# Mutating a minibinder against apoptosis-associated speck-like protein containing a CARD

A phenylalanine stands out at this binding site, on a helical surface that mixes leucine and isoleucine with charged side chains. The target is apoptosis-associated speck-like protein containing a CARD, from Hyloidea, and the binder is a 90-residue minibinder. Every structure and effect on binding here comes from computation, not experiment.

Target sequence: MSGYTSQETTKMEDQGAAAGDENHFVDEHRTELIQRVTLVSPILDDLLQLRLLTCEAYNKVRRIQTSEDQMRELYDYVNSWGSKDKDKFLQSLIKHNSPLIRDLEGS

Starting binder: SAAEFEAEKQEAIRLIQEQLRLIAQMPESEDTREIRRELEALLRALQSGQVVSSDQLRNVIAKSLVVVYRQFRRRSPRLWREWMRLIGRV

Structure prediction before any mutation:
Amino acid sequence: MSGYTSQETTKMEDQGAAAGDENHFVDEHRTELIQRVTLVSPILDDLLQLRLLTCEAYNKVRRIQTSEDQMRELYDYVNSWGSKDKDKFLQSLIKHNSPLIRDLEGS
Amino acid sequence: SAAEFEAEKQEAIRLIQEQLRLIAQMPESEDTREIRRELEALLRALQSGQVVSSDQLRNVIAKSLVVVYRQFRRRSPRLWREWMRLIGRV
């Protein structure tokens, strides 16, 4: 009967993992990224290639007139992504917008 | 210049080797094994002569920054700063 108690320690560790998704860099800096990313098309190209956007979603965002509104629409898709997918978004942001990413981390 | 590019590539190699040394000091887990495999693949790309342009080097550096973020969850500000400084030169 005492073997039942070992599950409780495992449960605590797993609960922390679920909460961690809300603290992802791209979610933490959502407002600044929406306002300050102006080079959106290369990011959309990366996300399409990685299959994180459908062709329909890609085209919808591409047709939006301003970078701020493009990013706002992109975040409607980002909201449904898990941590590993958000990592790919962060990679693309770093590649195409490294001065901005540096500034957001306190440079 | 070609000399600057080579110096930047050698610095990226050094930083990845340091990350590999740090991960070797951490307890073994599925996460640390995955991170090690990713870092080793990046190191092989740099050392094999396959990285010959600034865009390719930027791709490696961006991937390495995400690995630092995953490895330390933004708790290794020195490695993050060194990588960010490097990508700013490339």
């Amino acid at each position: 009967m005492s073997g039942y108690t070992s599950q409780e320690t495992t449960k605590m560790e797993d609960q922390g993992a679920a909460a961690g998704d809300e603290n992802h860099f791209v979610d933490e800096h959502r407002t600044e990224l929406i306002q300050r990313v102006t080079l959106v098309s290369p990011i959309l190209d990366d996300l399409l290639q990685l299959r994180l956007l459908t062709c329909e979603a890609y085209n919808k965002v591409r047709r939006i007139q301003t970078s701020e509104d493009q990013m706002r629409e992109l975040y409607d898709y980002v909201n449904s992504w898990g941590s590993k997918d958000k990592d790919k978004f962060l990679q693309s942001l770093i590649k195409h917008n490294s001065p901005l990413i540096r500034d957001l981390e306190g440079s | 210049s070609a000399a600057e590019f080579e110096a930047e590539k050698q610095e990226a190699i050094r930083l990845i080797q340091e990350q590999l040394r740090l991960i070797a000091q951490m307890p073994e887990s599925e996460d640390t094994r995955e991170i090690r495999r990713e870092l080793e693949a990046l190191l092989r790309a740099l050392q094999s002569g396959q990285v010959v342009s600034s865009d390719q080097l930027r791709n490696v550096i961006a991937k390495s920054l995400v690995v630092v973020y995953r490895q330390f969850r933004r708790r290794s500000p020195r490695l993050w700063r060194e990588w960010m400084r490097l990508i700013g030169r490339v």

Each round mutates the template, meaning the best design so far, beginning with the starting binder. Residues belong to the binder unless marked as the target's.

## Round 1: E34->T and I87->T

In this model, E34->T with I87->T appears to leave the binder far worse at binding. In helix 4, I87 rests against target I94 and S98, whereas threonine makes only a backbone hydrogen bond to target S98. Position 34, in helix 2, loses a faint contact with target K84, and the binder moves. Reduced hydrophobic cover may contribute to the decline.

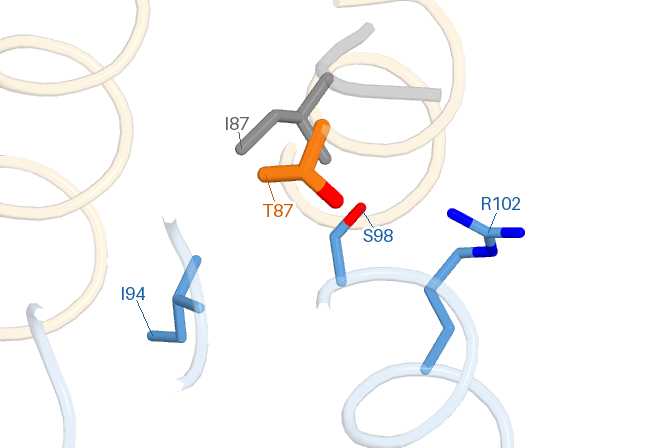
I87->T near target I94, S98 and R102, with the old side chain gray, the new one orange and target residues blue. Each close-up shows one of several predicted models, with close polar atoms joined by dashes; some don't hold up in repeat predictions, and the text doesn't count them.

## Round 2: R70->Y and R74->Q

Looking at R70->Y with R74->Q, both in helix 3, the predicted verdict is strongly unfavorable. Position 70 trades contact with target D87 for a hydrogen bond to the backbone of target F25, while glutamine gives up R74's salt bridge to target E28. Removing two positive charges probably suits these acidic neighbors poorly.

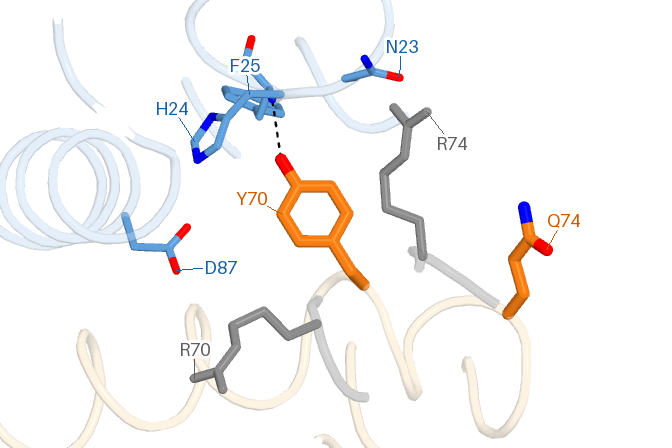
R70->Y and R74->Q near target H24, F25 and D87, with the old binder superposed on the new pose.

## Round 3: R58->S and R73->K

Bearing R58->S and R73->K in helix 3, the binder is predicted to bind less strongly. R58 hydrogen-bonds to target S98 and the backbone of target K95. Serine only grazes that lysine, presumably being too short to make the same bonds. Neither residue at 73 holds a lasting contact.

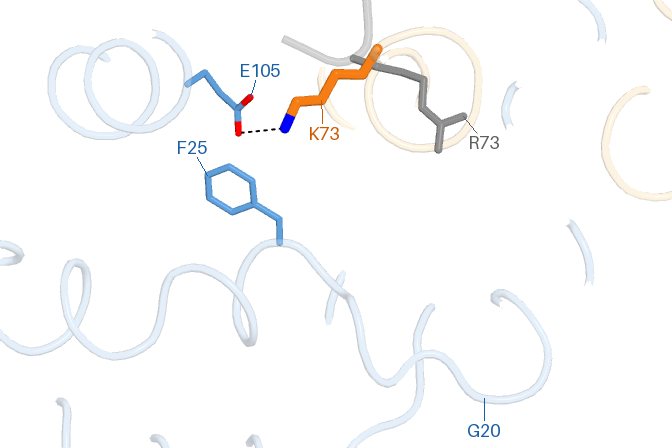
R73->K with target G20, F25 and E105.

## Round 4: L65->N and R74->Q

For the L65->N and R74->Q variant, predicted affinity falls sharply relative to the template. In helix 3, L65 lies against target I94 and R74 pairs with target E28. The variant cannot be placed reliably, so its contacts are unknown, though a polar amide seems a poor partner for isoleucine.

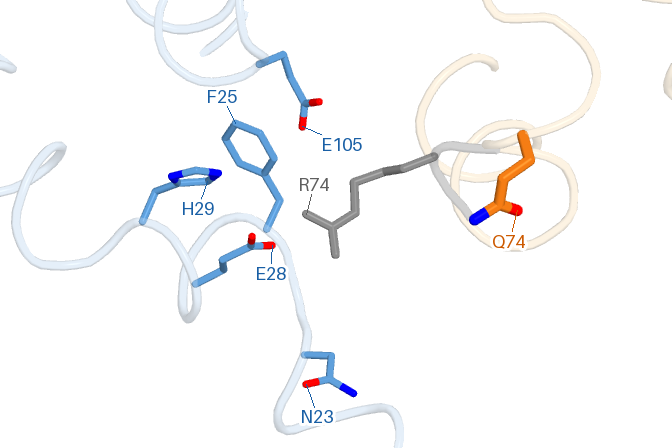
R74->Q near target F25, E28 and H29, with the variant superposed on the earlier pose.

## Round 5: E34->K and R74->N

E34->K with R74->N appears to leave the modelled binder much worse at binding. Neither new residue engages the target, so the light touch on target K84 and R74's salt bridge both disappear. The binder repositions and R73 takes over the pairing with target E28, apparently without making up the loss.

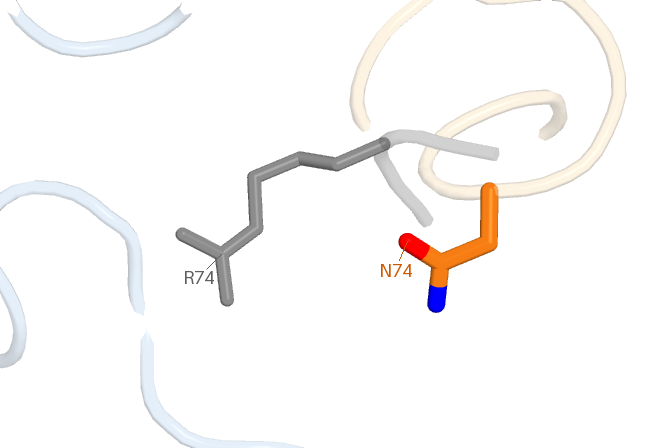
R74->N, with the old binder superposed on the new pose and no target residue near enough to draw.

## Round 6: A62->M and Y69->F

The computed verdict on A62->M with Y69->F is strongly unfavorable. In helix 3, A62 sits against target I94 and K95, while Y69 touches target H24, F25 and L90 and hydrogen-bonds to that phenylalanine's backbone. No dependable placement emerges for the variant. Crowding by methionine, loss of the tyrosine hydroxyl, or both could be responsible.

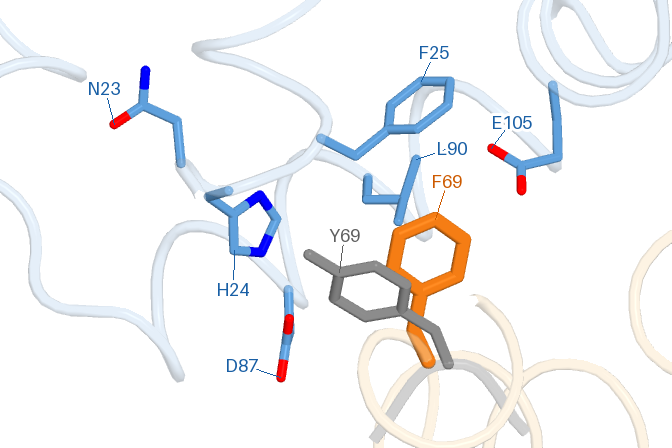
Y69->F with target H24, F25 and L90.

## Round 7: K63->M and R70->Q

With K63->M and R70->Q in helix 3, the binder is expected to bind far less strongly. Methionine keeps lysine's contact with target Q91, and Q70 hydrogen-bonds to target H24 and D87, where arginine lay against the aspartate. However, the binder moves, and N59 and Y69 lose their hydrogen bonds to target K95 and F25, which may outweigh the gains.

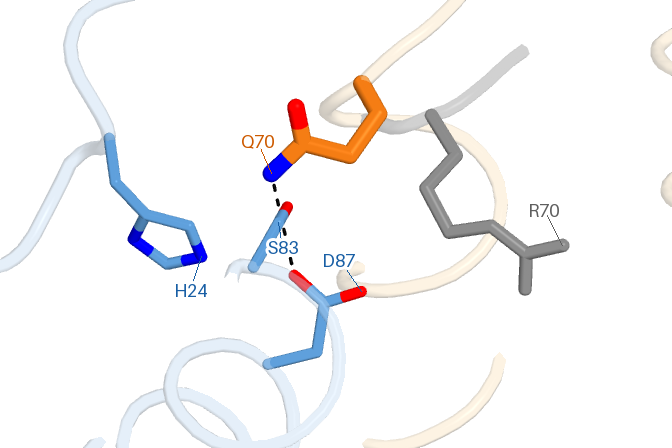
R70->Q with target H24, S83 and D87.

## Round 8: L65->Y and Y69->I

For L65->Y with Y69->I, computed affinity drops steeply. The pair puts a bulky ring where leucine meets target I94 and removes the ring beside target F25 and L90. The variant's placement is uncertain, so a mismatch in shape is only an inference.

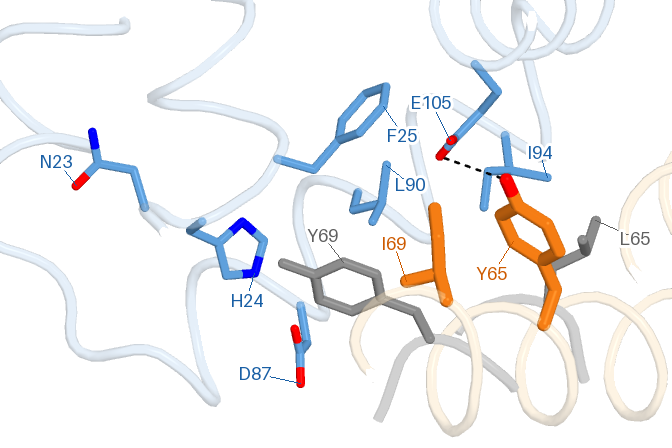
L65->Y and Y69->I with target F25, L90 and I94.

## Round 9: Q71->K and M84->L

In this model, Q71->K with M84->L makes binding much worse. Position 71, in helix 3, has no persistent contact either way. In helix 4, leucine retains methionine's contacts with target I101 and R102 and adds target E105, but the backbone hydrogen bond to target R102 goes as the binder resettles. A branched side chain may fit less easily than flexible methionine, though the contacts hardly explain so large a drop.

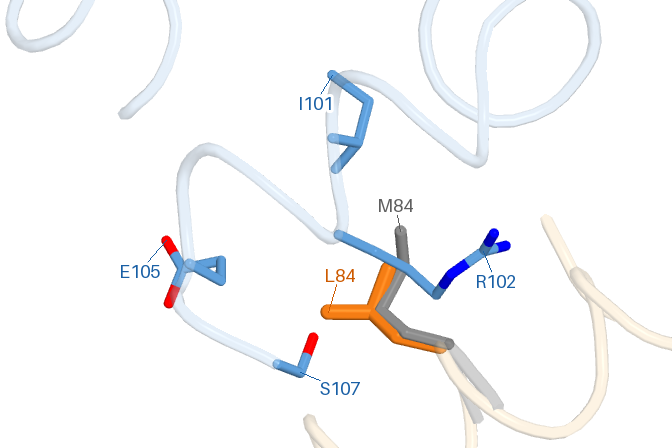
M84->L near target I101, R102 and E105, with the old binder superposed on the new pose.

## Round 10: V66->H and M84->Y

Looking at V66->H with M84->Y, the modelled verdict is heavily unfavorable. V66, in helix 3, nestles among target D87, L90 and Q91, and M84 meets target I101 and R102. Larger, rigid rings may overfill these spots, but there is no trustworthy arrangement in which to check.

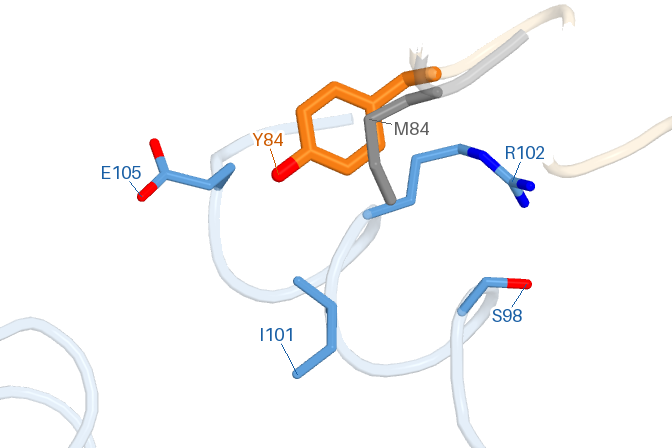
M84->Y near target I101, R102 and E105, with the variant superposed on the earlier pose.

## Round 11: E34->A and M84->A

Carrying E34->A and M84->A, the binder is predicted to bind much more weakly. A34 loses the marginal contact with target K84. A84 still touches target R102 and keeps the backbone hydrogen bond, but no longer reaches target I101. That bond alone therefore seems insufficient, and side-chain fit probably matters too.

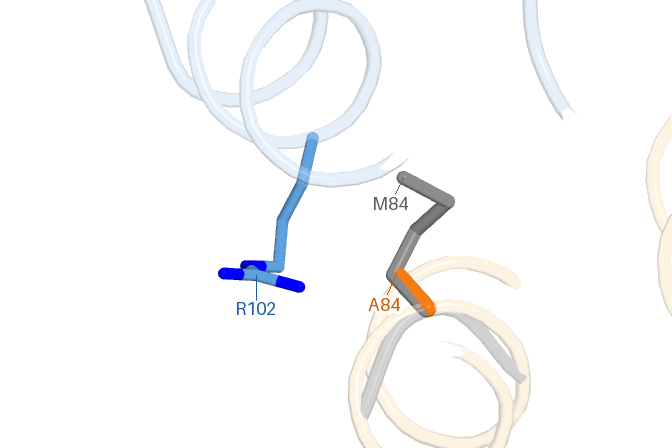
M84->A beside target R102, with the old binder superposed on the new pose.

## Round 12: Y69->S and R74->N

For the Y69->S and R74->N variant, predicted affinity falls far below the template's. Serine loses tyrosine's contacts with target H24 and F25 and merely brushes target L90, while N74 gives up the salt bridge to target E28. Either loss could account for the result.

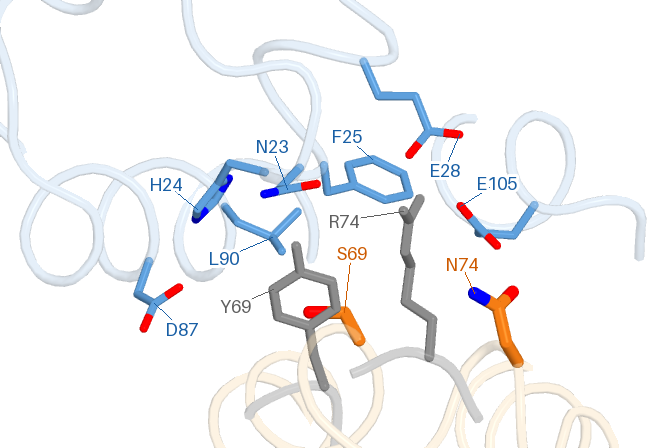
Y69->S and R74->N with target H24, F25, E28 and L90.

## Round 13: K63->R and Y69->R

K63->R with Y69->R appears to leave the modelled binder worse at binding. R63 preserves the contact with target Q91. R69 stays against target F25 and forms a salt bridge with target E105, but leaves target H24 and L90. Its length and charge may partly stand in for the ring, as the decline is milder than in the other pairs that mutate Y69.

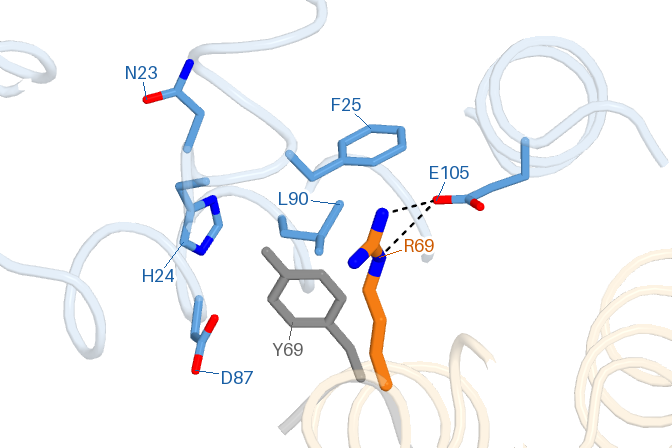
Y69->R with target F25, L90 and E105.

## Round 14: N59->T and R75->K

The predicted verdict on N59->T with R75->K is favorable, and both helix 3 mutations enter the template. Like asparagine, threonine touches and hydrogen-bonds to target K95, while position 75 has no stable contact before or after. Elsewhere, R73 gains a salt bridge to target E28. This may help, but neither mutation can be credited alone.

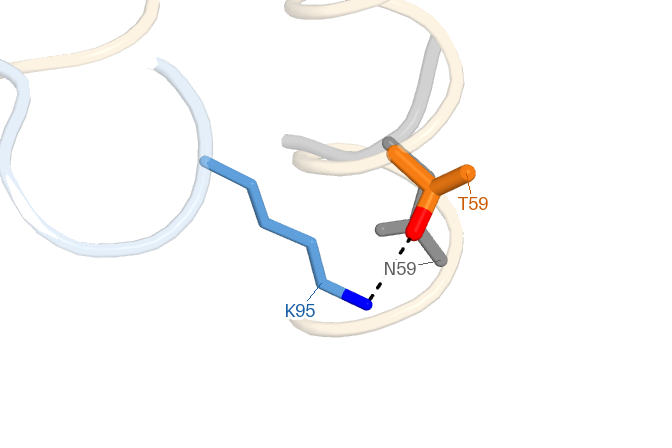
N59->T beside target K95.

## Round 15: I35->V and G88->A

Bearing I35->V and G88->A, the binder is predicted to bind more strongly, and both are carried forward. Position 35, in helix 2, remains without a regular target partner. In helix 4, alanine adds a glancing contact with target R102 that glycine lacks. T59 loses its packing against target K95, and R73 its bridge to target E28, so the contacts do not explain the gain. Alanine might steady the helix.

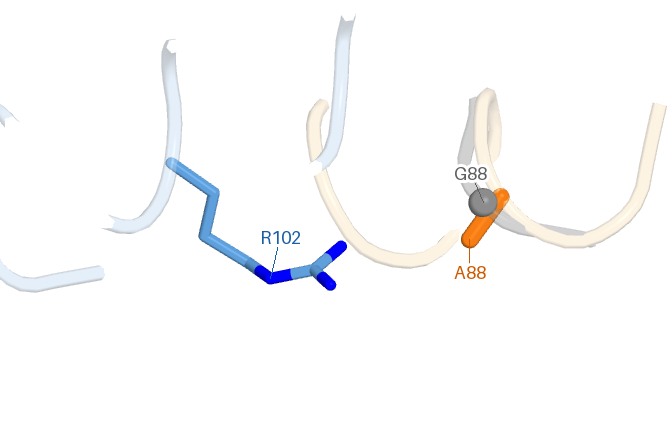
G88->A beside target R102.

## Round 16: A62->I and R73->Q

For A62->I with R73->Q, computed affinity falls sharply, and the template stays. Isoleucine meets the same target residues as alanine (Q91, I94 and K95), but the binder is displaced and D55 and T59 lose their bonds to target K95. Glutamine also removes the salt bridge that R73 now makes with target E105. As in round 6, bulk at 62 may crowd the interface.

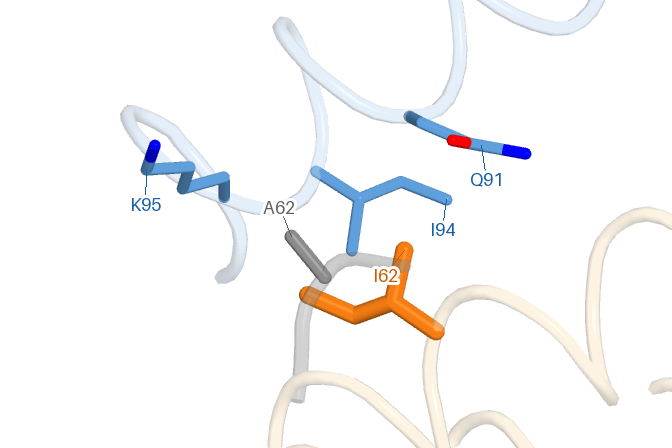
A62->I with target Q91, I94 and K95.

## The design with I35->V, N59->T, R75->K and G88->A

The best design overall comes from round 15. It is predicted to bind better than the start, with a confidently modelled interface.

Final binder: SAAEFEAEKQEAIRLIQEQLRLIAQMPESEDTREVRRELEALLRALQSGQVVSSDQLRTVIAKSLVVVYRQFRRKSPRLWREWMRLIARV

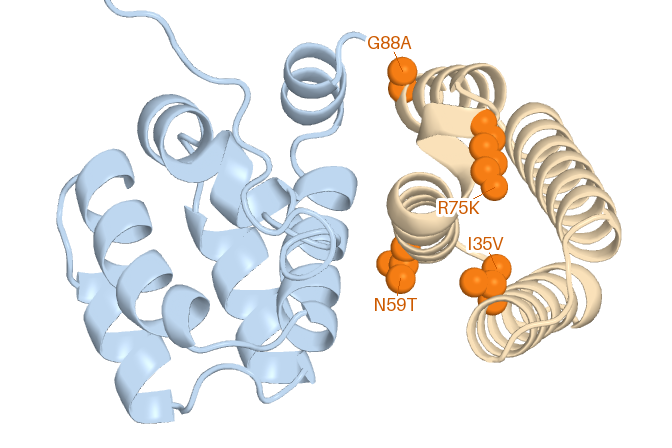
The whole final complex, with the target pale blue, the binder pale orange and side chains that differ from the start as orange spheres.

## What this target wants

The predictions favor a closely fitted hydrophobic center on helices 3 and 4. Small A62 sits against target I94 and K95, aliphatic L65 and I87 cover target I94, and compact V66 meets target L90. Tyrosine at 69 lies against target F25 and L90, and flexible M84 reaches target I101 and R102.

Around that center, they favor complementary charges: E34 with target K84, D55 with target K95, R70 with target D87 and R73 with target E105. Long R58 and polar T59 hydrogen-bond to target K95. R74 also looks worth keeping, since every pair replacing it fares much worse, although its salt bridge is absent from the final model.

Because mutations come in pairs, these preferences are inferences. The predictions argue against adding bulk at 62, 65 or 66, making the center more polar, replacing Y69 or M84, and neutralizing interface arginines. They favor conservative changes at the edge that leave the binder seated where it is.